# Side-chain swaps in a nanobody against a TLDc domain-containing protein

Target, a TLDc domain-containing protein from Euteleostomi: MGGMDCNTSTLTVIRDNCGQVFGAFCPTTLRISMSYYGTGHTFLFSFSPQLQVYEWKFSNSFFVKGSPDYLAFGGGGGLFGLWLDDGLIRGQSQRCDTFDNDVLSSSDDFLINDLEVWAIS

Starting nanobody, numbered sequentially along the chain: QVQLQESGGGLVQSGGSLRLSCAASRNIIIAYSRGWYRQAPGNQRELVASISLLGATNYVDSVKGRFTISRDIAENTVYLQMNSLNPEDTAVYYCKGEKRGFGGTYDYWGKGTQVTVSS

All structures and outcomes described here were predicted by computation, and none was measured in an experiment.

## I28→K + L54→F

The first mutant changed the binder's I28, a CDR1 residue resting on target W118, and its L54 in CDR2. That leucine was nestled among target L30, R31, I32, G66 and L71, with a backbone hydrogen bond to target I32.

The mutant ranked lower than the starting design and was set aside. K28 stayed against W118 and gained a backbone bond to target A119. F54 kept its backbone bond but left target L30, R31 and G66, lying instead against I32, Y70, L71 and D86. The ring may have fitted the leucine's site poorly, although either swap could have been responsible.

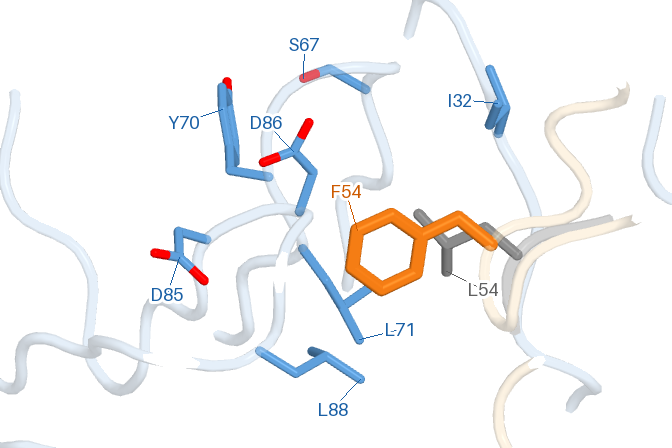
The L54→F swap near target I32, Y70, L71 and D86, with the old side chain in gray, the new one in orange and target residues in blue. Here and below, any dashes link polar atoms that lie close in one sampled model; only those that persist from model to model count as bonds in the text.

## L53→I + R100→T

In CDR2, the binder's L53 lay against target L30 and V117. In CDR3, R100 hydrogen-bonded to the backbone of target L88 and I112, leaned on I89, and paired its own backbone with that of L115.

This combination ranked far worse, and no reliable model of the complex emerged. Threonine is too short to reproduce an arginine's reach, which is one plausible cause, but the effect of I53 could not be separated from it.

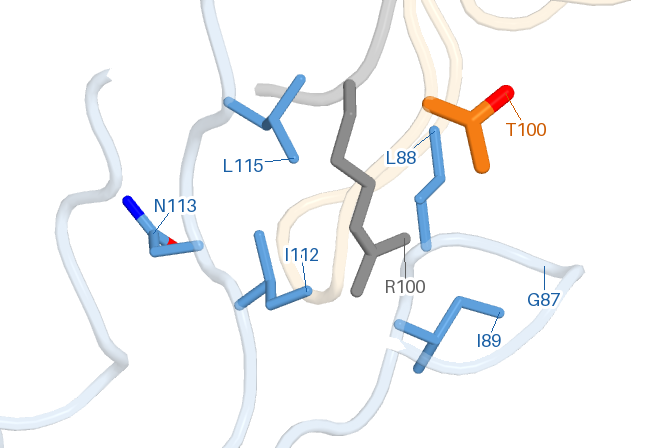
The R100→T swap with target L88, I89, I112 and L115.

## F102→L

The binder's F102, in CDR3, used its backbone to hydrogen-bond with target N113 and D114.

Replacing it with leucine was predicted to be neutral, and the starting design was retained. L102 kept the bond to D114, though not the one to N113. The aromatic ring apparently contributed little, as might be expected of a residue that engaged the target through its main chain.

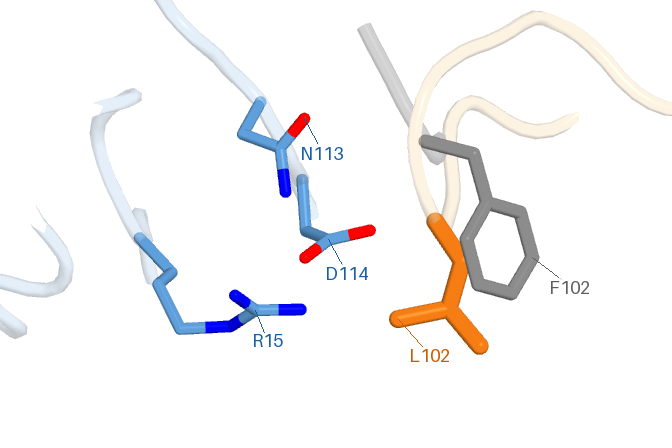
The F102→L swap beside target R15, N113 and D114.

## L54→F + A56→I

Phenylalanine again replaced the binder's L54 in its site around target I32 and L71. The second swap enlarged A56, a CDR2 residue that only grazed target I32.

The mutant ranked much lower and could not be placed on the target with confidence. Two bulkier side chains so close together may have crowded the region around target I32.

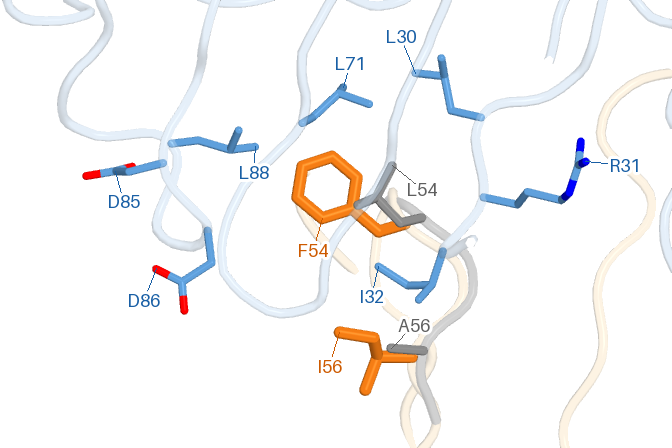
The L54→F and A56→I swaps near target L30, R31, I32 and L71.

## Y32→F + L53→I

The binder's Y32, in CDR1, rested on target L88, while L53 met target L30 and V117. One swap removed a hydroxyl group, and the other moved a branch closer to the backbone.

The modelled interaction got weaker. Both new residues touched the same partners as the old ones, so the contacts did not explain the loss.

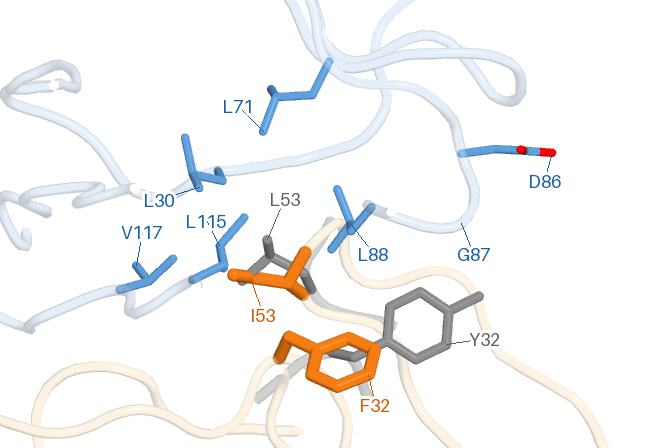
The Y32→F and L53→I swaps with target L30, L88 and V117.

## N27→S + G103→P

The binder's N27, in CDR1, brushed target A119. G103, in CDR3, formed backbone hydrogen bonds with target N113.

The pair ranked about level with the starting design, which stayed in place. Neither S27 nor P103 held a lasting contact, and framework residue I73 lost touch with target T8. Proline lacks a backbone NH to donate, yet the bonds to N113 were lost at no evident cost, suggesting that they were dispensable here.

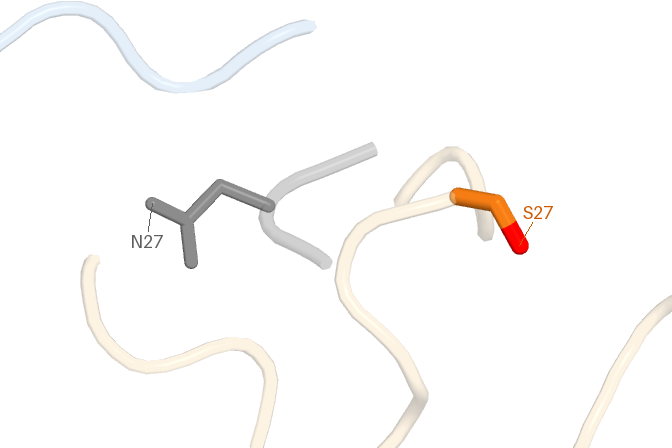
The N27→S swap, with the old binder laid onto the new pose and no target residue near enough to be drawn.

## Y32→G + F102→I

This mutant removed the side chain of the binder's Y32 from target L88. It also put isoleucine in place of F102, whose backbone bonded to target N113 and D114.

It ranked worse than the best design so far. G32 scarcely reached L88, and I102 made only a glancing contact with N113, although the binder's A31 settled against target L115. Lost packing, a more flexible CDR1 and lost hydrogen bonds could each have contributed.

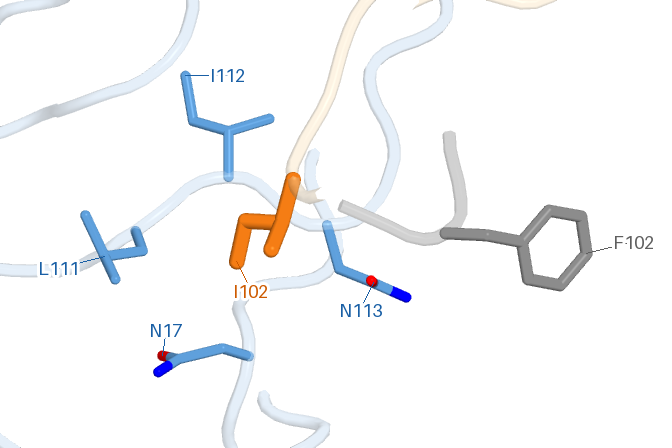
The F102→I swap near target N17, I112 and N113, with the old binder laid onto the new pose.

## L53→T + L54→Y

Both CDR2 leucines were exchanged here. L53 had covered target L30 and V117, and L54 had occupied the neighboring site that included target I32 and L71.

The change was predicted to be strongly deleterious, leaving no trustworthy docked structure. A small polar residue beside a large hydroxyl-bearing ring probably made a poor match for this mostly hydrophobic surface.

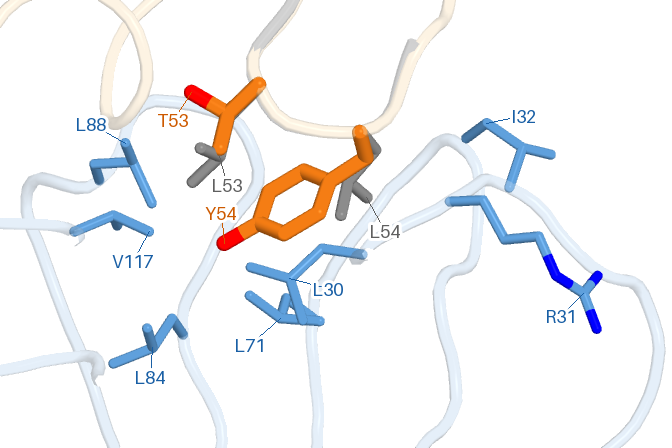
The L53→T and L54→Y swaps near target L30, I32, L71 and V117, with the mutant laid onto the earlier design's pose.

## Y32→I

The binder's Y32, lying against target L88, was next replaced on its own by a smaller, branched aliphatic residue.

This mutant ranked far higher and became the best design so far. The binder's I32 still rested on L88, but the rest of CDR1 had rearranged. I28 gained a backbone bond to target A119. I30 now held the backbone bond to target V117 and the packing on V117 and A119 that had belonged to I29, which lay against W118 instead. The compact isoleucine probably let the loop sit more favorably along this target strand while keeping L88 covered.

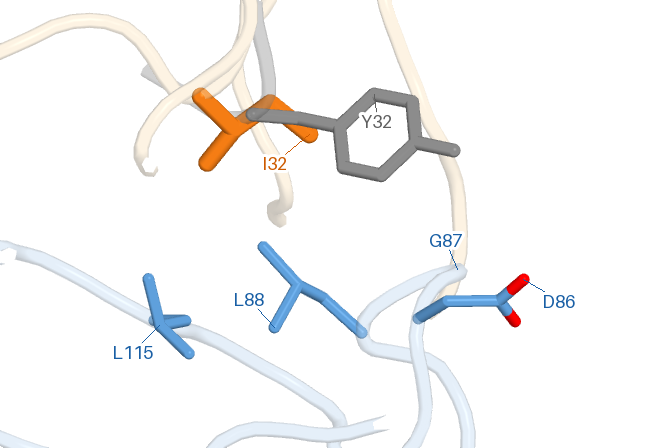
The Y32→I swap with target D86, G87, L88 and L115.

## I28→Y

In the design carrying Y32→I, the binder's I28 lay on target W118 and shared a backbone hydrogen bond with A119.

Tyrosine left the ranking essentially unchanged and was not adopted. Y28 preserved both contacts, while the binder's R100 lost its bond to target L88. The larger ring seemed to be accommodated beside W118 without offering a net advantage.

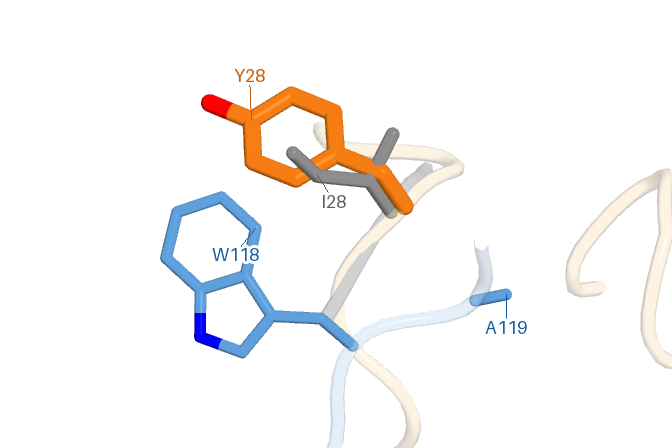
The I28→Y swap beside target W118 and A119.

## I29→P + G101→R

The binder's I29 was in contact with target W118, and G101, in CDR3, lightly touched target N113 and D114.

With these swaps the modelled interaction got stronger, and both were carried forward alongside Y32→I. P29 lay against target E116 as well as W118, although I28 gave up its packing on W118 and its bond to A119. R101 only skimmed N113, D114 and E116. Proline may have stiffened CDR1 in a useful shape, and arginine may have suited the nearby acidic residues, but neither was tested alone.

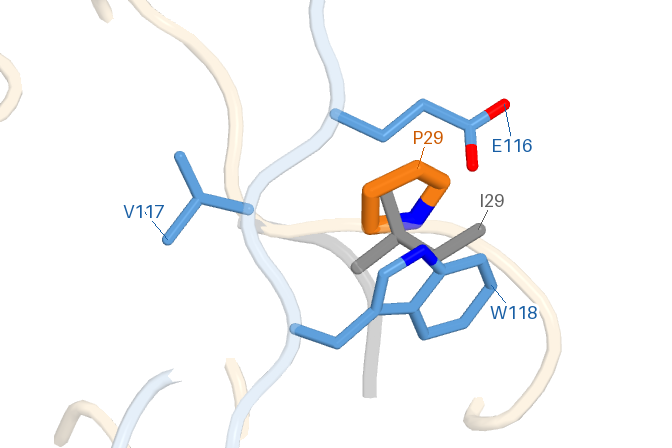
The I29→P swap with target E116, V117 and W118.

## A56→K

The binder's A56, in marginal contact with target I32, was lengthened to lysine.

The prediction was neutral, so alanine remained. K56 did lie against target I32, presumably through its hydrocarbon stem, but this extra contact at the rim brought no evident benefit.

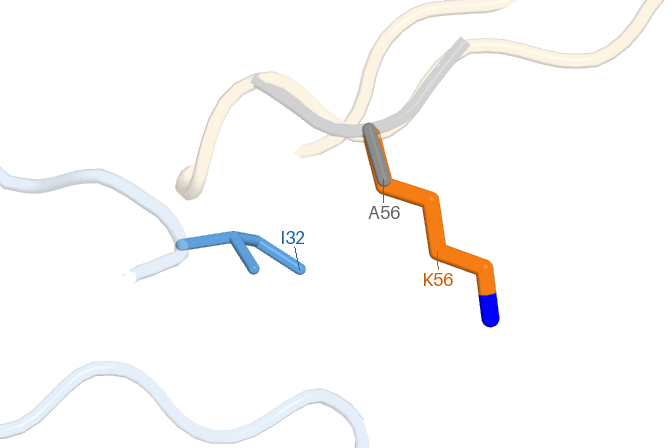
The A56→K swap beside target I32.

## F102→N

A small polar side chain replaced the ring of the binder's F102, whose backbone still bonded to target N113 and D114.

The mutant ranked about the same as the best design so far and was not kept. N102 retained both backbone interactions. Together with the leucine result, this suggested that the position did not need an aromatic or even a hydrophobic residue.

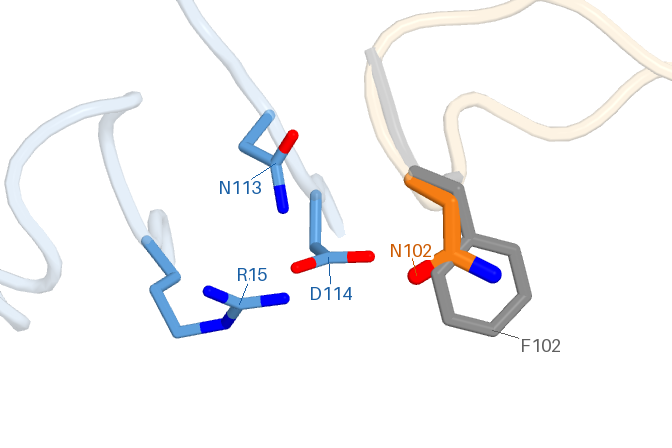
The F102→N swap beside target R15, N113 and D114.

## I28→T + I32→Y

By this stage the binder's I28 only brushed target W118. It became threonine, while the binder's I32, on target L88, reverted to tyrosine.

The result ranked far lower. T28 remained peripheral, and Y32 lay on L88 with a new hydrogen bond to the backbone of target D86. The reversion was the likelier cause, given the earlier single swap at position 32, though T28 may have contributed.

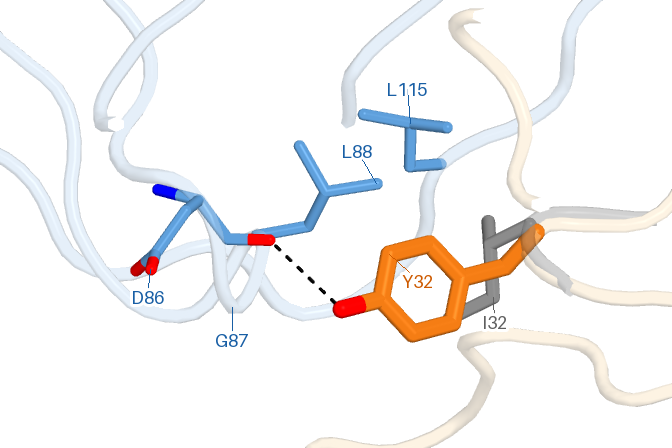
The I32→Y swap with target D86, G87 and L88.

## R100→F

The binder's R100 hydrogen-bonded to the backbone of target L88 and I112, rested against I89 and L115, and paired backbones with L115.

Phenylalanine was predicted to be deleterious. F100 kept the backbone pairing and lay among target L88, I89, I112 and N113, but its ring could not replace the arginine's side-chain hydrogen bonds. The binder's G103 also lost a bond to N113, while its framework R71 gained a salt bridge to target D5. Hydrophobic packing seemed an inadequate substitute for donors able to reach the target's backbone carbonyls.

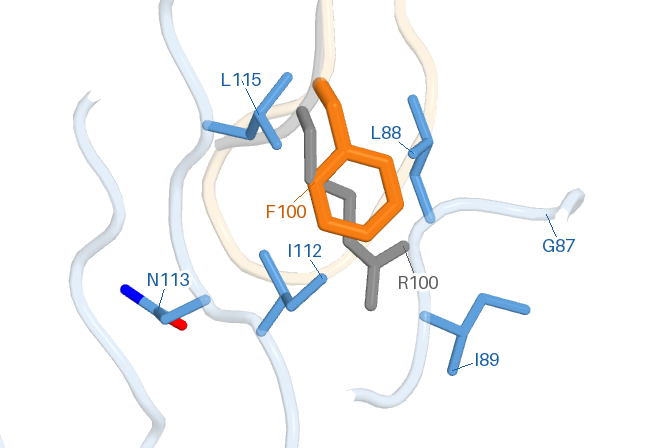
The R100→F swap among target L88, I89, I112, N113 and L115.

## I30→F + L54→V

The binder's I30 bonded to the backbone of target V117 and lay against V117 and A119. L54 still touched target L30, R31, I32, G66 and L71.

This mutant ranked worse. Both backbone bonds survived, but F30 lost the packing on V117 and A119, and V54 reached only target I32 and L71. New contacts from the binder's L53 to target L88, and from its A74 to target T8, did not make up the difference. The ring may have been too bulky for one site and the valine too short for the other.

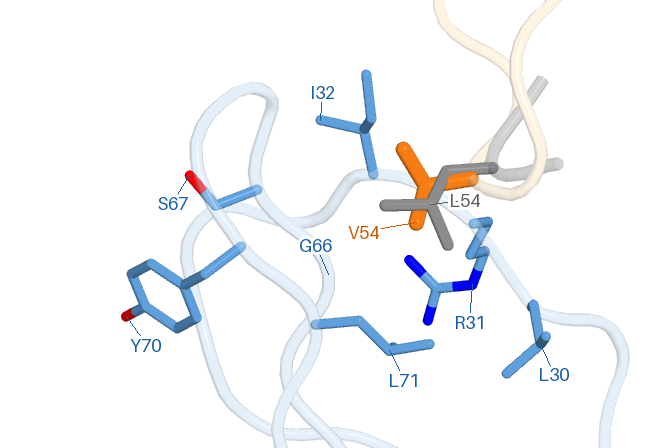
The L54→V swap with target L30, R31, I32, G66 and L71.

## N27→F + G55→R

The binder's N27 now grazed target W118, while G55, in CDR2, had no persistent contact with the target.

The modelled interaction weakened. F27 made little more contact than asparagine had. R55 formed a salt bridge with target D5 and the binder's I30 reached W118, but the binder's R71 lost its hydrogen bond to the backbone of target L30. That loss, or strain from replacing a loop glycine, may have outweighed the new charge pair.

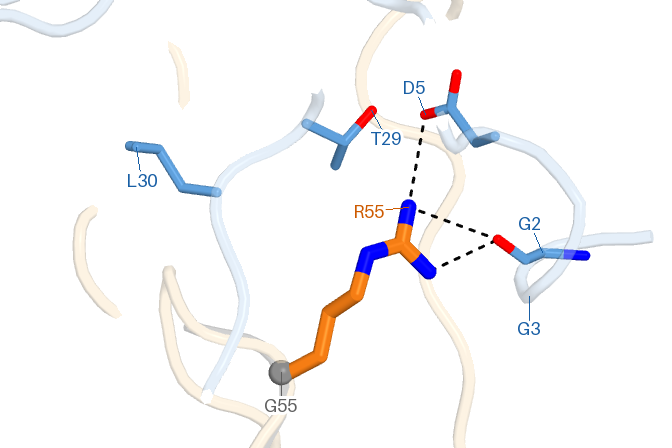
The G55→R swap near target D5, T29 and L30.

## I32→Y + S52→T

Tyrosine again replaced the binder's I32 on target L88. It was accompanied by a swap at S52, a CDR2 residue that did not consistently touch the target.

The mutant ranked far worse than the best design so far. Y32 lay against target G87 and L88 and bonded to the backbone of D86. T52 stayed out of contact, and the binder's L54 lost target G66. A role for T52 could not be excluded, but the result again fitted a preference for isoleucine at position 32, despite tyrosine's additional contacts.

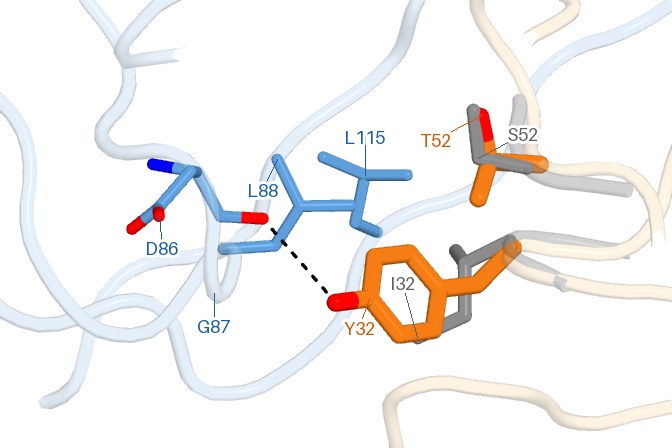
The I32→Y and S52→T swaps, with target D86, G87, L88 and L115.

## The resulting design

The best design overall carried I29→P + Y32→I + G101→R. It ranked far higher than the starting nanobody, and its interface was predicted with confidence.

Its sequence: QVQLQESGGGLVQSGGSLRLSCAASRNIPIAISRGWYRQAPGNQRELVASISLLGATNYVDSVKGRFTISRDIAENTVYLQMNSLNPEDTAVYYCKGEKRRFGGTYDYWGKGTQVTVSS

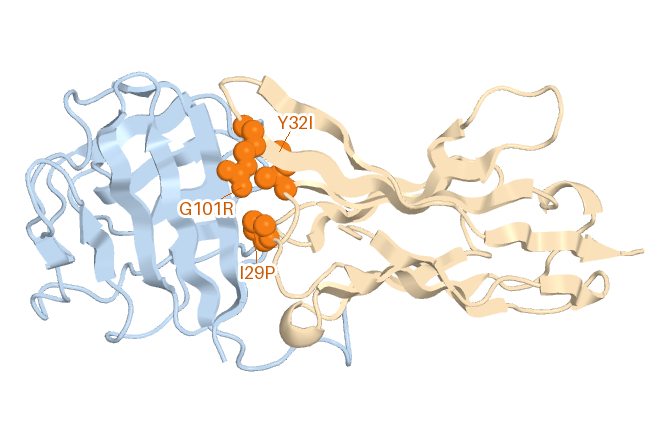
The final complex, with the target in pale blue, the binder in pale orange and the side chains that differ from the start as orange spheres.

## What the predictions favor for this target

In CDR1, the predictions favored compact hydrophobic side chains. The clearest case was isoleucine at binder position 32, against target L88. Isoleucine at position 30 lay along target V117 and A119, and proline at 29 rested on E116 and W118, although the proline's benefit was seen only together with R101.

In CDR2, they favored keeping L53 on target V117 and L54 among target L30, R31, I32, G66 and L71. Every mutant that altered either leucine ranked lower, though each carried two swaps. The binder's framework supported this region, with R71 bonding to the backbone of target L30 and I73 resting on target T8 and T29.

In CDR3, they favored arginine at position 100, long enough to lie against target I89 and L115 while donating hydrogen bonds to the backbone of L88 and I112. Positions 102 and 103 worked through their backbones and tolerated some substitution, as did the peripheral positions 28 and 56.

The changes to avoid were tyrosine at binder position 32, loss of the arginine at 100 and, less certainly, aromatic or shorter side chains at 54. An added hydrogen bond or salt bridge did not reliably strengthen predicted binding, which appeared to depend more on how well the loops fitted the target.